# Mutating a minibinder against a BFN domain-containing protein

This site on a BFN domain-containing protein poses a mixed chemical problem. A strand offers backbone hydrogen bonds among isoleucines and valines, while acidic and basic side chains lie close by. A binder has to cover the nonpolar surface without burying polar groups unpaired.

Target: MLVQMELVRIIISEINDQQVIYLKEVDGSRAFPILIGLFEATSIDRRVRGDVPPRPLTHDLLKNIAEQLGAEVQDVVINHLEDHTYYASIRIRQQGELIEIDSRPSDAIALAVHYQPFLPIYVTESVLQDVTG

Starting binder, 74 residues: MEVTMTAKLAYDLLLEKLKNFPEGSDEAKEILSILEYLDENIPDDDQVKFRMVSDDDEIFSWIKDASKEYLEQQ

A model of the two together, with the target as the first chain:
């Protein structure tokens, strides 16, 4: 079962190896953190604050590549947690086919926030229970 | 919307906010998670930036208001 989440907060320290983002249930109160790198955190933060760079950056380029190939990025799903590592899928529709692409959650969420409105972010109930239960 | 402060100030403000929530509540768990992150990863004197993404982030709103009051009392 998929639970819809929203990105609610980013905590950034430029000298720290790990930054953190928080996801919270859209229709509930459960929330959990994901540790991400500075590059991905900065990319997410830039889009959240509405900063549009003069040249496409890495996550802008990912979005552009998908669109130029005729693919529609539908949503992102955090679907597995193993040994403190989260796994995600970016779900893309192309010619009526749903394609699931393996991704780090940091990159999947960064891509999601490059859309307006943000693409839906989902977590499996099993992952959500593991991190909040 | 964002606020920047030292890890020490953020920790102290969040620890005070924690008192407003019952033990074991989702809010308390979330605040404890932030306290753990700060304690484990960021030296006290280093700056941390909080970015509010959701309009209804009560923890962020409180930190922002509390930090403003602290700076005004300097």
């Amino acid at each position: 079962m998929l639970v819809q989440m929203e990105l609610v907060r980013i905590i950034i320290s430029e000298i720290n190896d790990q930054q953190v983002i928080y996801l919270k249930e859209v229709d509930g109160s459960r929330a959990f953190p994901i540790l991400i790198g500075l590059f991905e955190a900065t990319s997410i933060d830039r889009r959240v604050r509405g900063d549009v760079p003069p040249r496409p950056l890495t996550h802008d380029l990912l979005k552009n590549i998908a669109e130029q190939l005729g693919a529609e990025v539908q949503d992102v799903v955090i679907n597995h947690l193993e040994d403190h590592t989260y796994y995600a899928s970016i779900r893309i529709r192309q010619q009526g086919e749903l394609i699931e692409i393996d991704s780090r959650p940091s990159d999947a969420i960064a891509l999601a926030v490059h859309y307006q409105p943000f693409l839906p972010i989902y977590v499996t109930e099993s992952v959500l229970q593991d991190v909040t239960g | 919307m964002e606020v920047t402060m030292t890890a020490k100030l953020a920790y102290d403000l969040l620890l005070e906010k924690l008192k407003n929530f019952p033990e074991g509540s989702d809010e308390a768990k979330e605040i404890l998670s932030i306290l753990e992150y700060l304690d484990e990863n960021i030296p006290d004197d280093d700056q941390v930036k909080f970015r509010m993404v959701s309009d209804d982030d009560e923890i962020f709103s409180w930190i922002k208001d509390a930090s403003k009051e602290y700076l005004e009392q300097q």

All structures and binding effects here come from computation, and none is measured in a laboratory.

## 1. N41H/R51S/S54V

Candidate N41H/R51S/S54V, assessed against the target, shows a predicted loss in affinity. Binder S51 keeps the backbone hydrogen bond to target I10, but gives up arginine's packing against target V48 and R49, and the salt bridge to target D45 becomes a hydrogen bond. The shorter reach may explain the loss, though three positions change together.

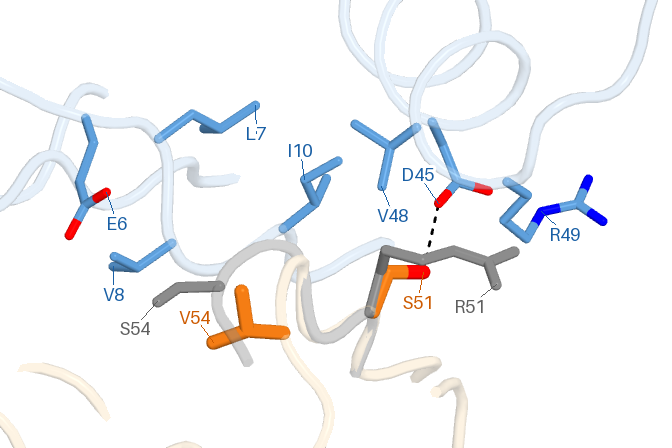
R51S and S54V near target V8, I10 and D45, with old side chains gray, new ones orange and target residues blue. In every panel, a dashed line is a polar contact in that particular model; the text goes by what most predictions agree on, which may be fewer bonds.

## 2. K49R/M52L/V53S

When K49R/M52L/V53S is applied, binding is expected to weaken sharply. Binder V53 sits against target L7, V8 and V48, whereas serine contacts only V8. Its extra hydrogen bond there probably cannot repay the lost hydrophobic cover. Binder R49 retains lysine's contacts with target I12 and D45.

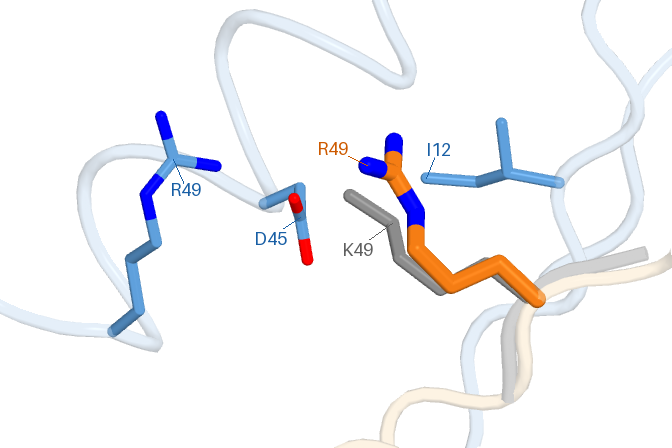
K49R beside target I12, D45 and R49.

## 3. D26H/E30Y/D57Y

Carrying D26H/E30Y/D57Y, the modelled complex appears less stable than the running best, still the starting design. Binder E30 in helix 2 and D57 in a loop both pair with target R9, and the tyrosines remove both salt bridges. Binder H26 also drops a hydrogen bond to target S29. Aromatic bulk seems a poor substitute for these acids.

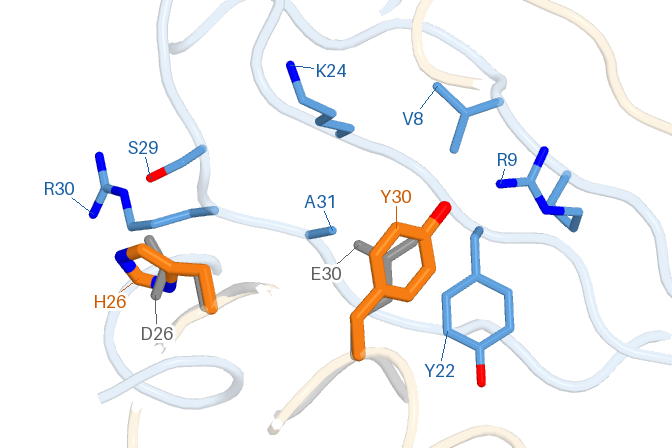
E30Y and D26H near target R9, Y22 and S29.

## 4. E30I/F50H/I59L

Following E30I/F50H/I59L, predicted affinity falls far below the running best. Binder I30 touches target Y22 and A31 but cannot pair with R9. In binder strand 2, H50 puts a more polar ring against target I11. Either could be costly, while position 59 makes no lasting contact before or after.

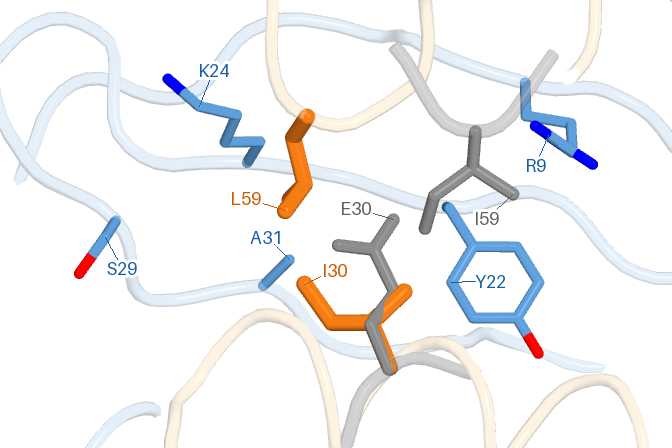
E30I and I59L with target R9, Y22 and A31.

## 5. N41E/K49R/D56I

Candidate N41E/K49R/D56I gives a predicted gain in affinity. Binder I56 reaches target V8, offering a nonpolar partner where aspartate made no stable contact. Binder R49 adds a salt bridge to target E14 alongside that to D45, and binder E41 settles against target Q18. Any could contribute, and all three are carried forward.

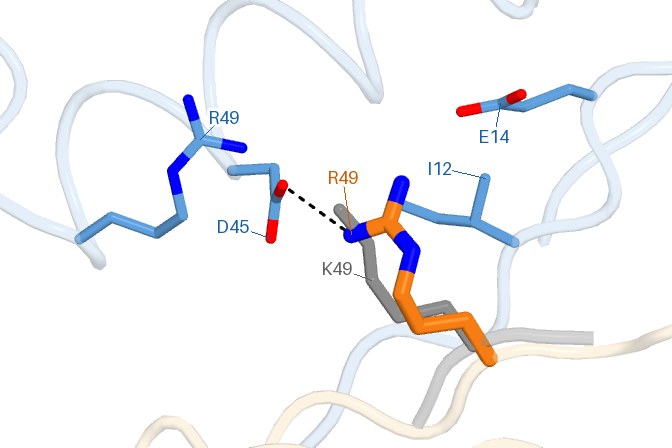
K49R with target I12, E14 and D45.

## 6. F21Y/R49K/I56D

With F21Y/R49K/I56D applied, binding is expected to weaken greatly. The two reversions remove the bridge to target E14 and isoleucine's contact with target V8, and binder S54 loses its hydrogen bond to target E6. Binder Y21 stays off the interface, although an effect on the fold remains possible.

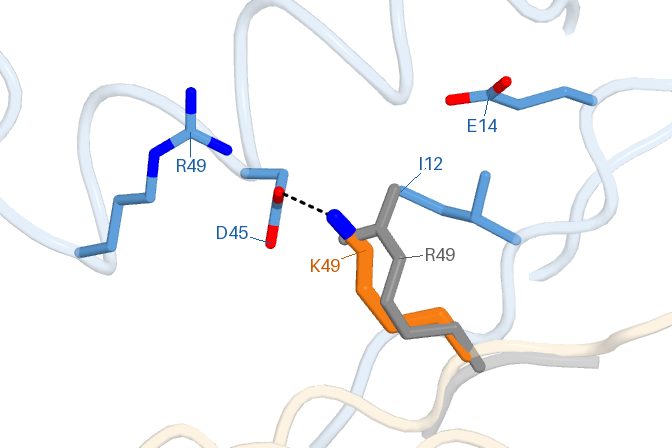
R49K with target I12, E14 and D45.

## 7. E41N/R49M/M52Q

The computed complex carrying E41N/R49M/M52Q appears less stable than the running best. Binder M49 holds target I12 but forms no salt bridges, binder N41 leaves target Q18, and binder Q52 stays peripheral. Packing on target I10 and P33 also slips elsewhere, so the cost cannot be assigned to one mutation.

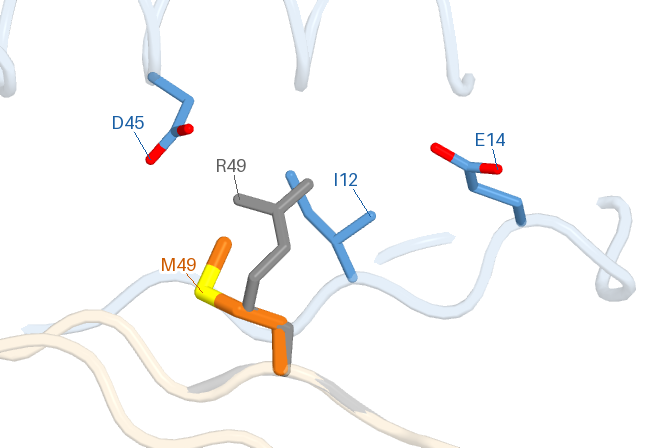
R49M beside target I12, E14 and D45.

## 8. D46I/S54F/D57Q

Predicted affinity after D46I/S54F/D57Q decreases steeply. No reliable bound arrangement emerges, leaving only the old contacts as a guide. Phenylalanine lacks the hydroxyl that binder S54 offers target E6, and glutamine lacks the charge that binder D57 offers target R9. Both plausibly unsettle this loop.

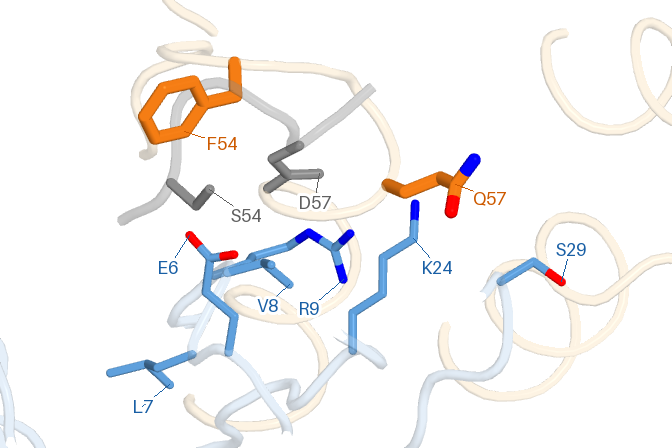
S54F and D57Q laid onto the earlier design's pose, near target E6, V8 and R9.

## 9. L15E/I42L/D46H/M52Q

Candidate L15E/I42L/D46H/M52Q registers a computed gain in affinity. In the loop before strand 2, binder L42 and H46 both rest against target S13 and I15, and the histidine hydrogen-bonds to the S13 backbone. Binder Y37 also gains a bond to that serine. This closer fit is the likeliest cause, since binder E15 and Q52 make little or no contact. All four mutations join the running best.

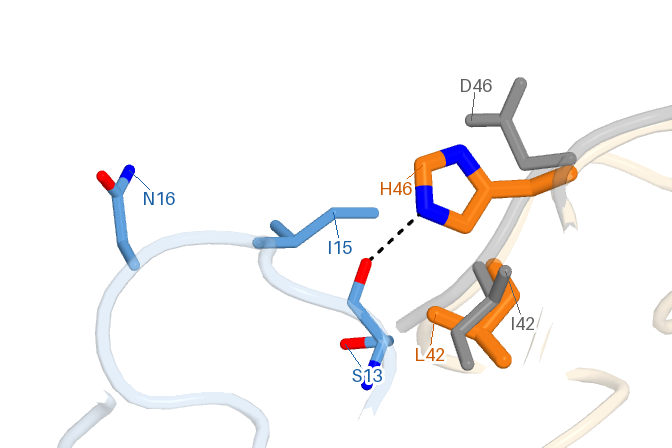
D46H and I42L with target S13, I15 and N16.

## 10. D26L/E41M/R49A/F60I

When D26L/E41M/R49A/F60I is applied, binding is predicted to weaken. Binder A49 keeps its backbone bond to target I12 but loses the packing there and both salt bridges. Binder L26 gives up the hydrogen bond to target S29. Closer contact with target Q18 and R9 apparently fails to compensate.

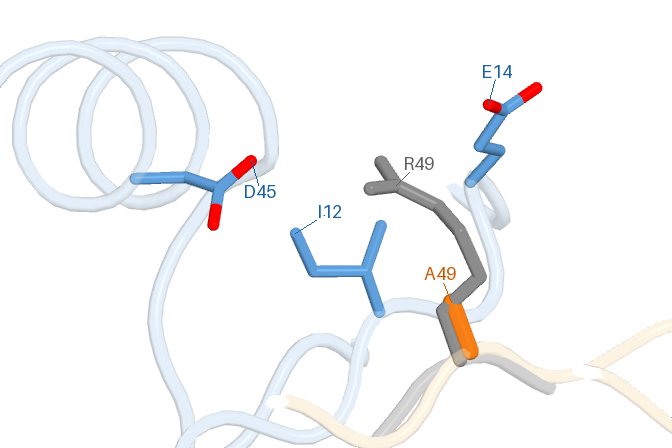
R49A beside target I12, E14 and D45.

## 11. E30I/I34M/E41A/F50Y

Carrying E30I/I34M/E41A/F50Y, the modelled complex appears far less stable than the running best. The binder's placement is too uncertain to read new contacts. Isoleucine again removes a charged partner of target R9, and the mutations at binder I34 and F50 may disturb the fit around target I11.

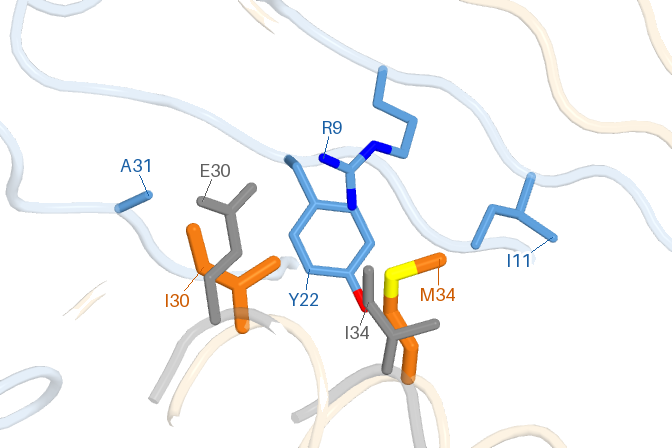
E30I and I34M with target R9, I11 and Y22.

## 12. Q47S/V48M/I56T/D57K

Following Q47S/V48M/I56T/D57K, computed affinity drops far below the running best. Binder K57 replaces the acid paired with target R9 with a like charge, and binder T56 loses isoleucine's contacts with target E6 and V8. These losses probably outweigh binder M48 reaching target S13.

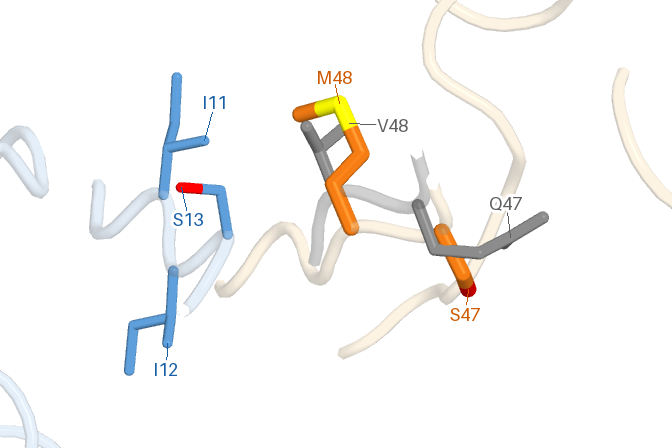
V48M and Q47S near target I11, I12 and S13.

## 13. E41Q/L42I/S54N

Candidate E41Q/L42I/S54N shows a large predicted loss in affinity. Binder S54 hydrogen-bonds to target E6 and the V8 backbone, whereas asparagine disengages, suggesting that polarity alone is insufficient here. Binder I42 also misses target I15. The loss comes despite new hydrogen bonds from binder Q41 to target N16 and Q18.

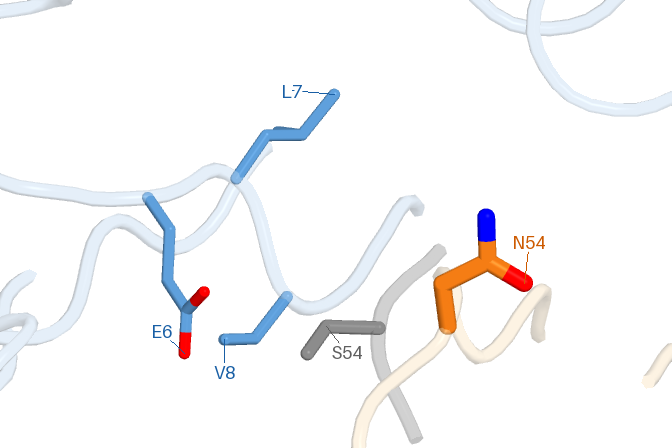
S54N beside target E6, L7 and V8.

## 14. K17Y/R49M/D65K

With K17Y/R49M/D65K applied, binding is expected to strengthen. Binder M49 keeps the backbone bond and packing with target I12 while shedding two salt bridges, and binder Y17 and K65, in helices 1 and 3, have no persistent target contact. The contacts do not explain the gain, and R49M also appears in the weaker candidate 7. All three mutations are carried forward.

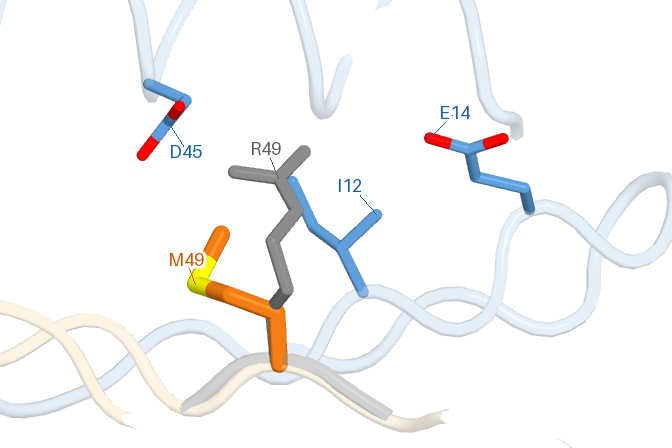
R49M with target I12, E14 and D45.

## 15. E30L/P43V/R51N

The computed complex carrying E30L/P43V/R51N appears much less stable than the running best. Its geometry is unreliable, but the mutations remove the charges that binder E30 and R51 present to target R9 and D45. That reading agrees with earlier losses involving both positions.

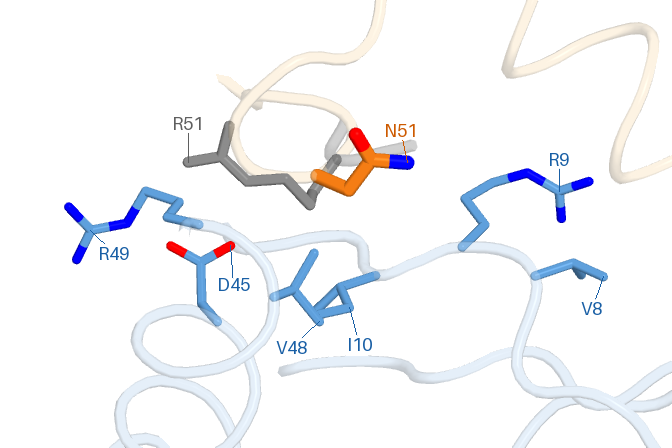
R51N laid onto the earlier design's pose, near target I10, D45 and V48.

## 16. K29N/V48F/V53M/I56R

Predicted affinity after K29N/V48F/V53M/I56R decreases sharply, and the binder cannot be placed with confidence. Binder V53 nestles among target L7 through I10 and V48, where methionine may be too long. Binder N29 may also fall short of the target T132 backbone that lysine reaches.

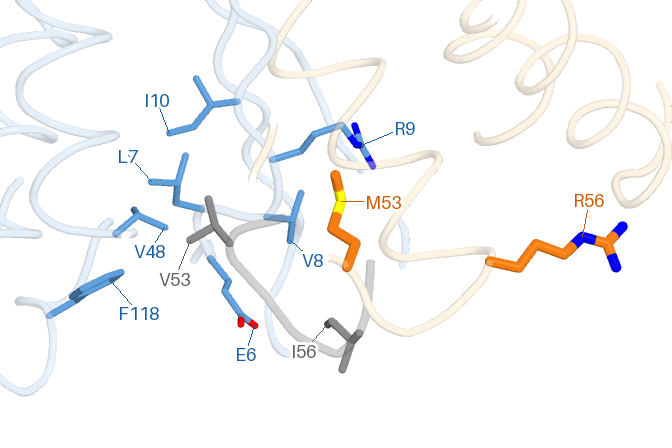
V53M and I56R laid onto the earlier design's pose, near target L7, V8 and V48.

## 17. L42Q/S54R/D57E/I59W

Candidate L42Q/S54R/D57E/I59W gives a large computed loss in affinity. Binder Q42 lets go of target S13 and I15. Binder R54 forms a salt bridge with target E6 but loses the backbone bond to V8, while binder E57 pairs with target R9 and K24. Extra ion pairs seem unable to replace close packing and backbone pairing.

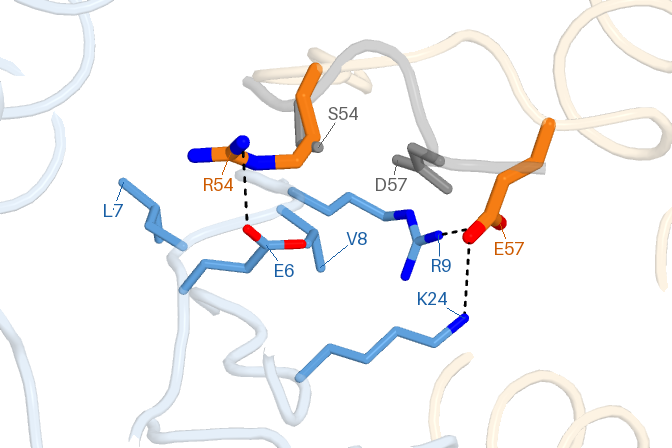
S54R and D57E near target E6, V8, R9 and K24.

## What the predictions favor

Candidate 14 is the overall best, with predicted binding far stronger than at the start. It carries L15E/K17Y/N41E/I42L/D46H/K49M/M52Q/D56I/D65K.

Final binder: MEVTMTAKLAYDLLEEYLKNFPEGSDEAKEILSILEYLDEELPDDHQVMFRQVSDIDEIFSWIKKASKEYLEQQ

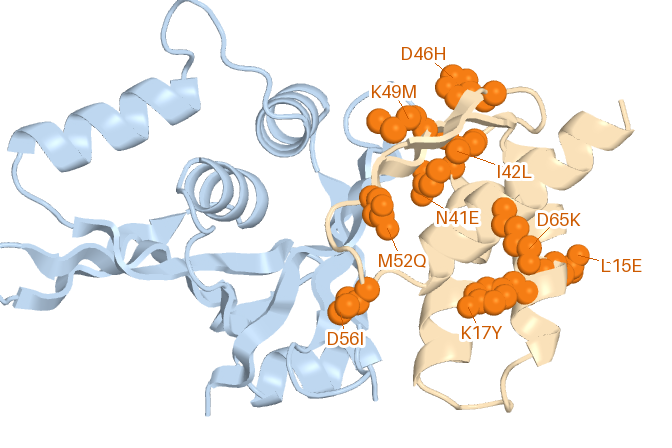
The final complex, with the target pale blue, the binder pale orange and side chains that differ from the start as orange spheres.

The predictions favor backbone pairing from binder positions 49, 51, 53 and 54 to target I12, I10 and V8. Position 49 appears to need enough length to cover target I12, with charge optional. The preferred neighbors are phenylalanine at 50 against target I11, arginine at 51 for target D45, a compact valine at 53 and a small serine at 54.

Around that strand, the models favor acids at binder 30 and 57 for target R9, with binder S33, I34 and Y37 covering target Y22, V20 and L35. Binder L42 and H46 suit target S13 and I15, and isoleucine is preferred at 56.

Because mutations always come in groups, these preferences are inferences. They argue against removing the partners of target R9, shortening binder R51, making 53 polar, enlarging 53 or 54, or trading backbone hydrogen bonds for extra salt bridges.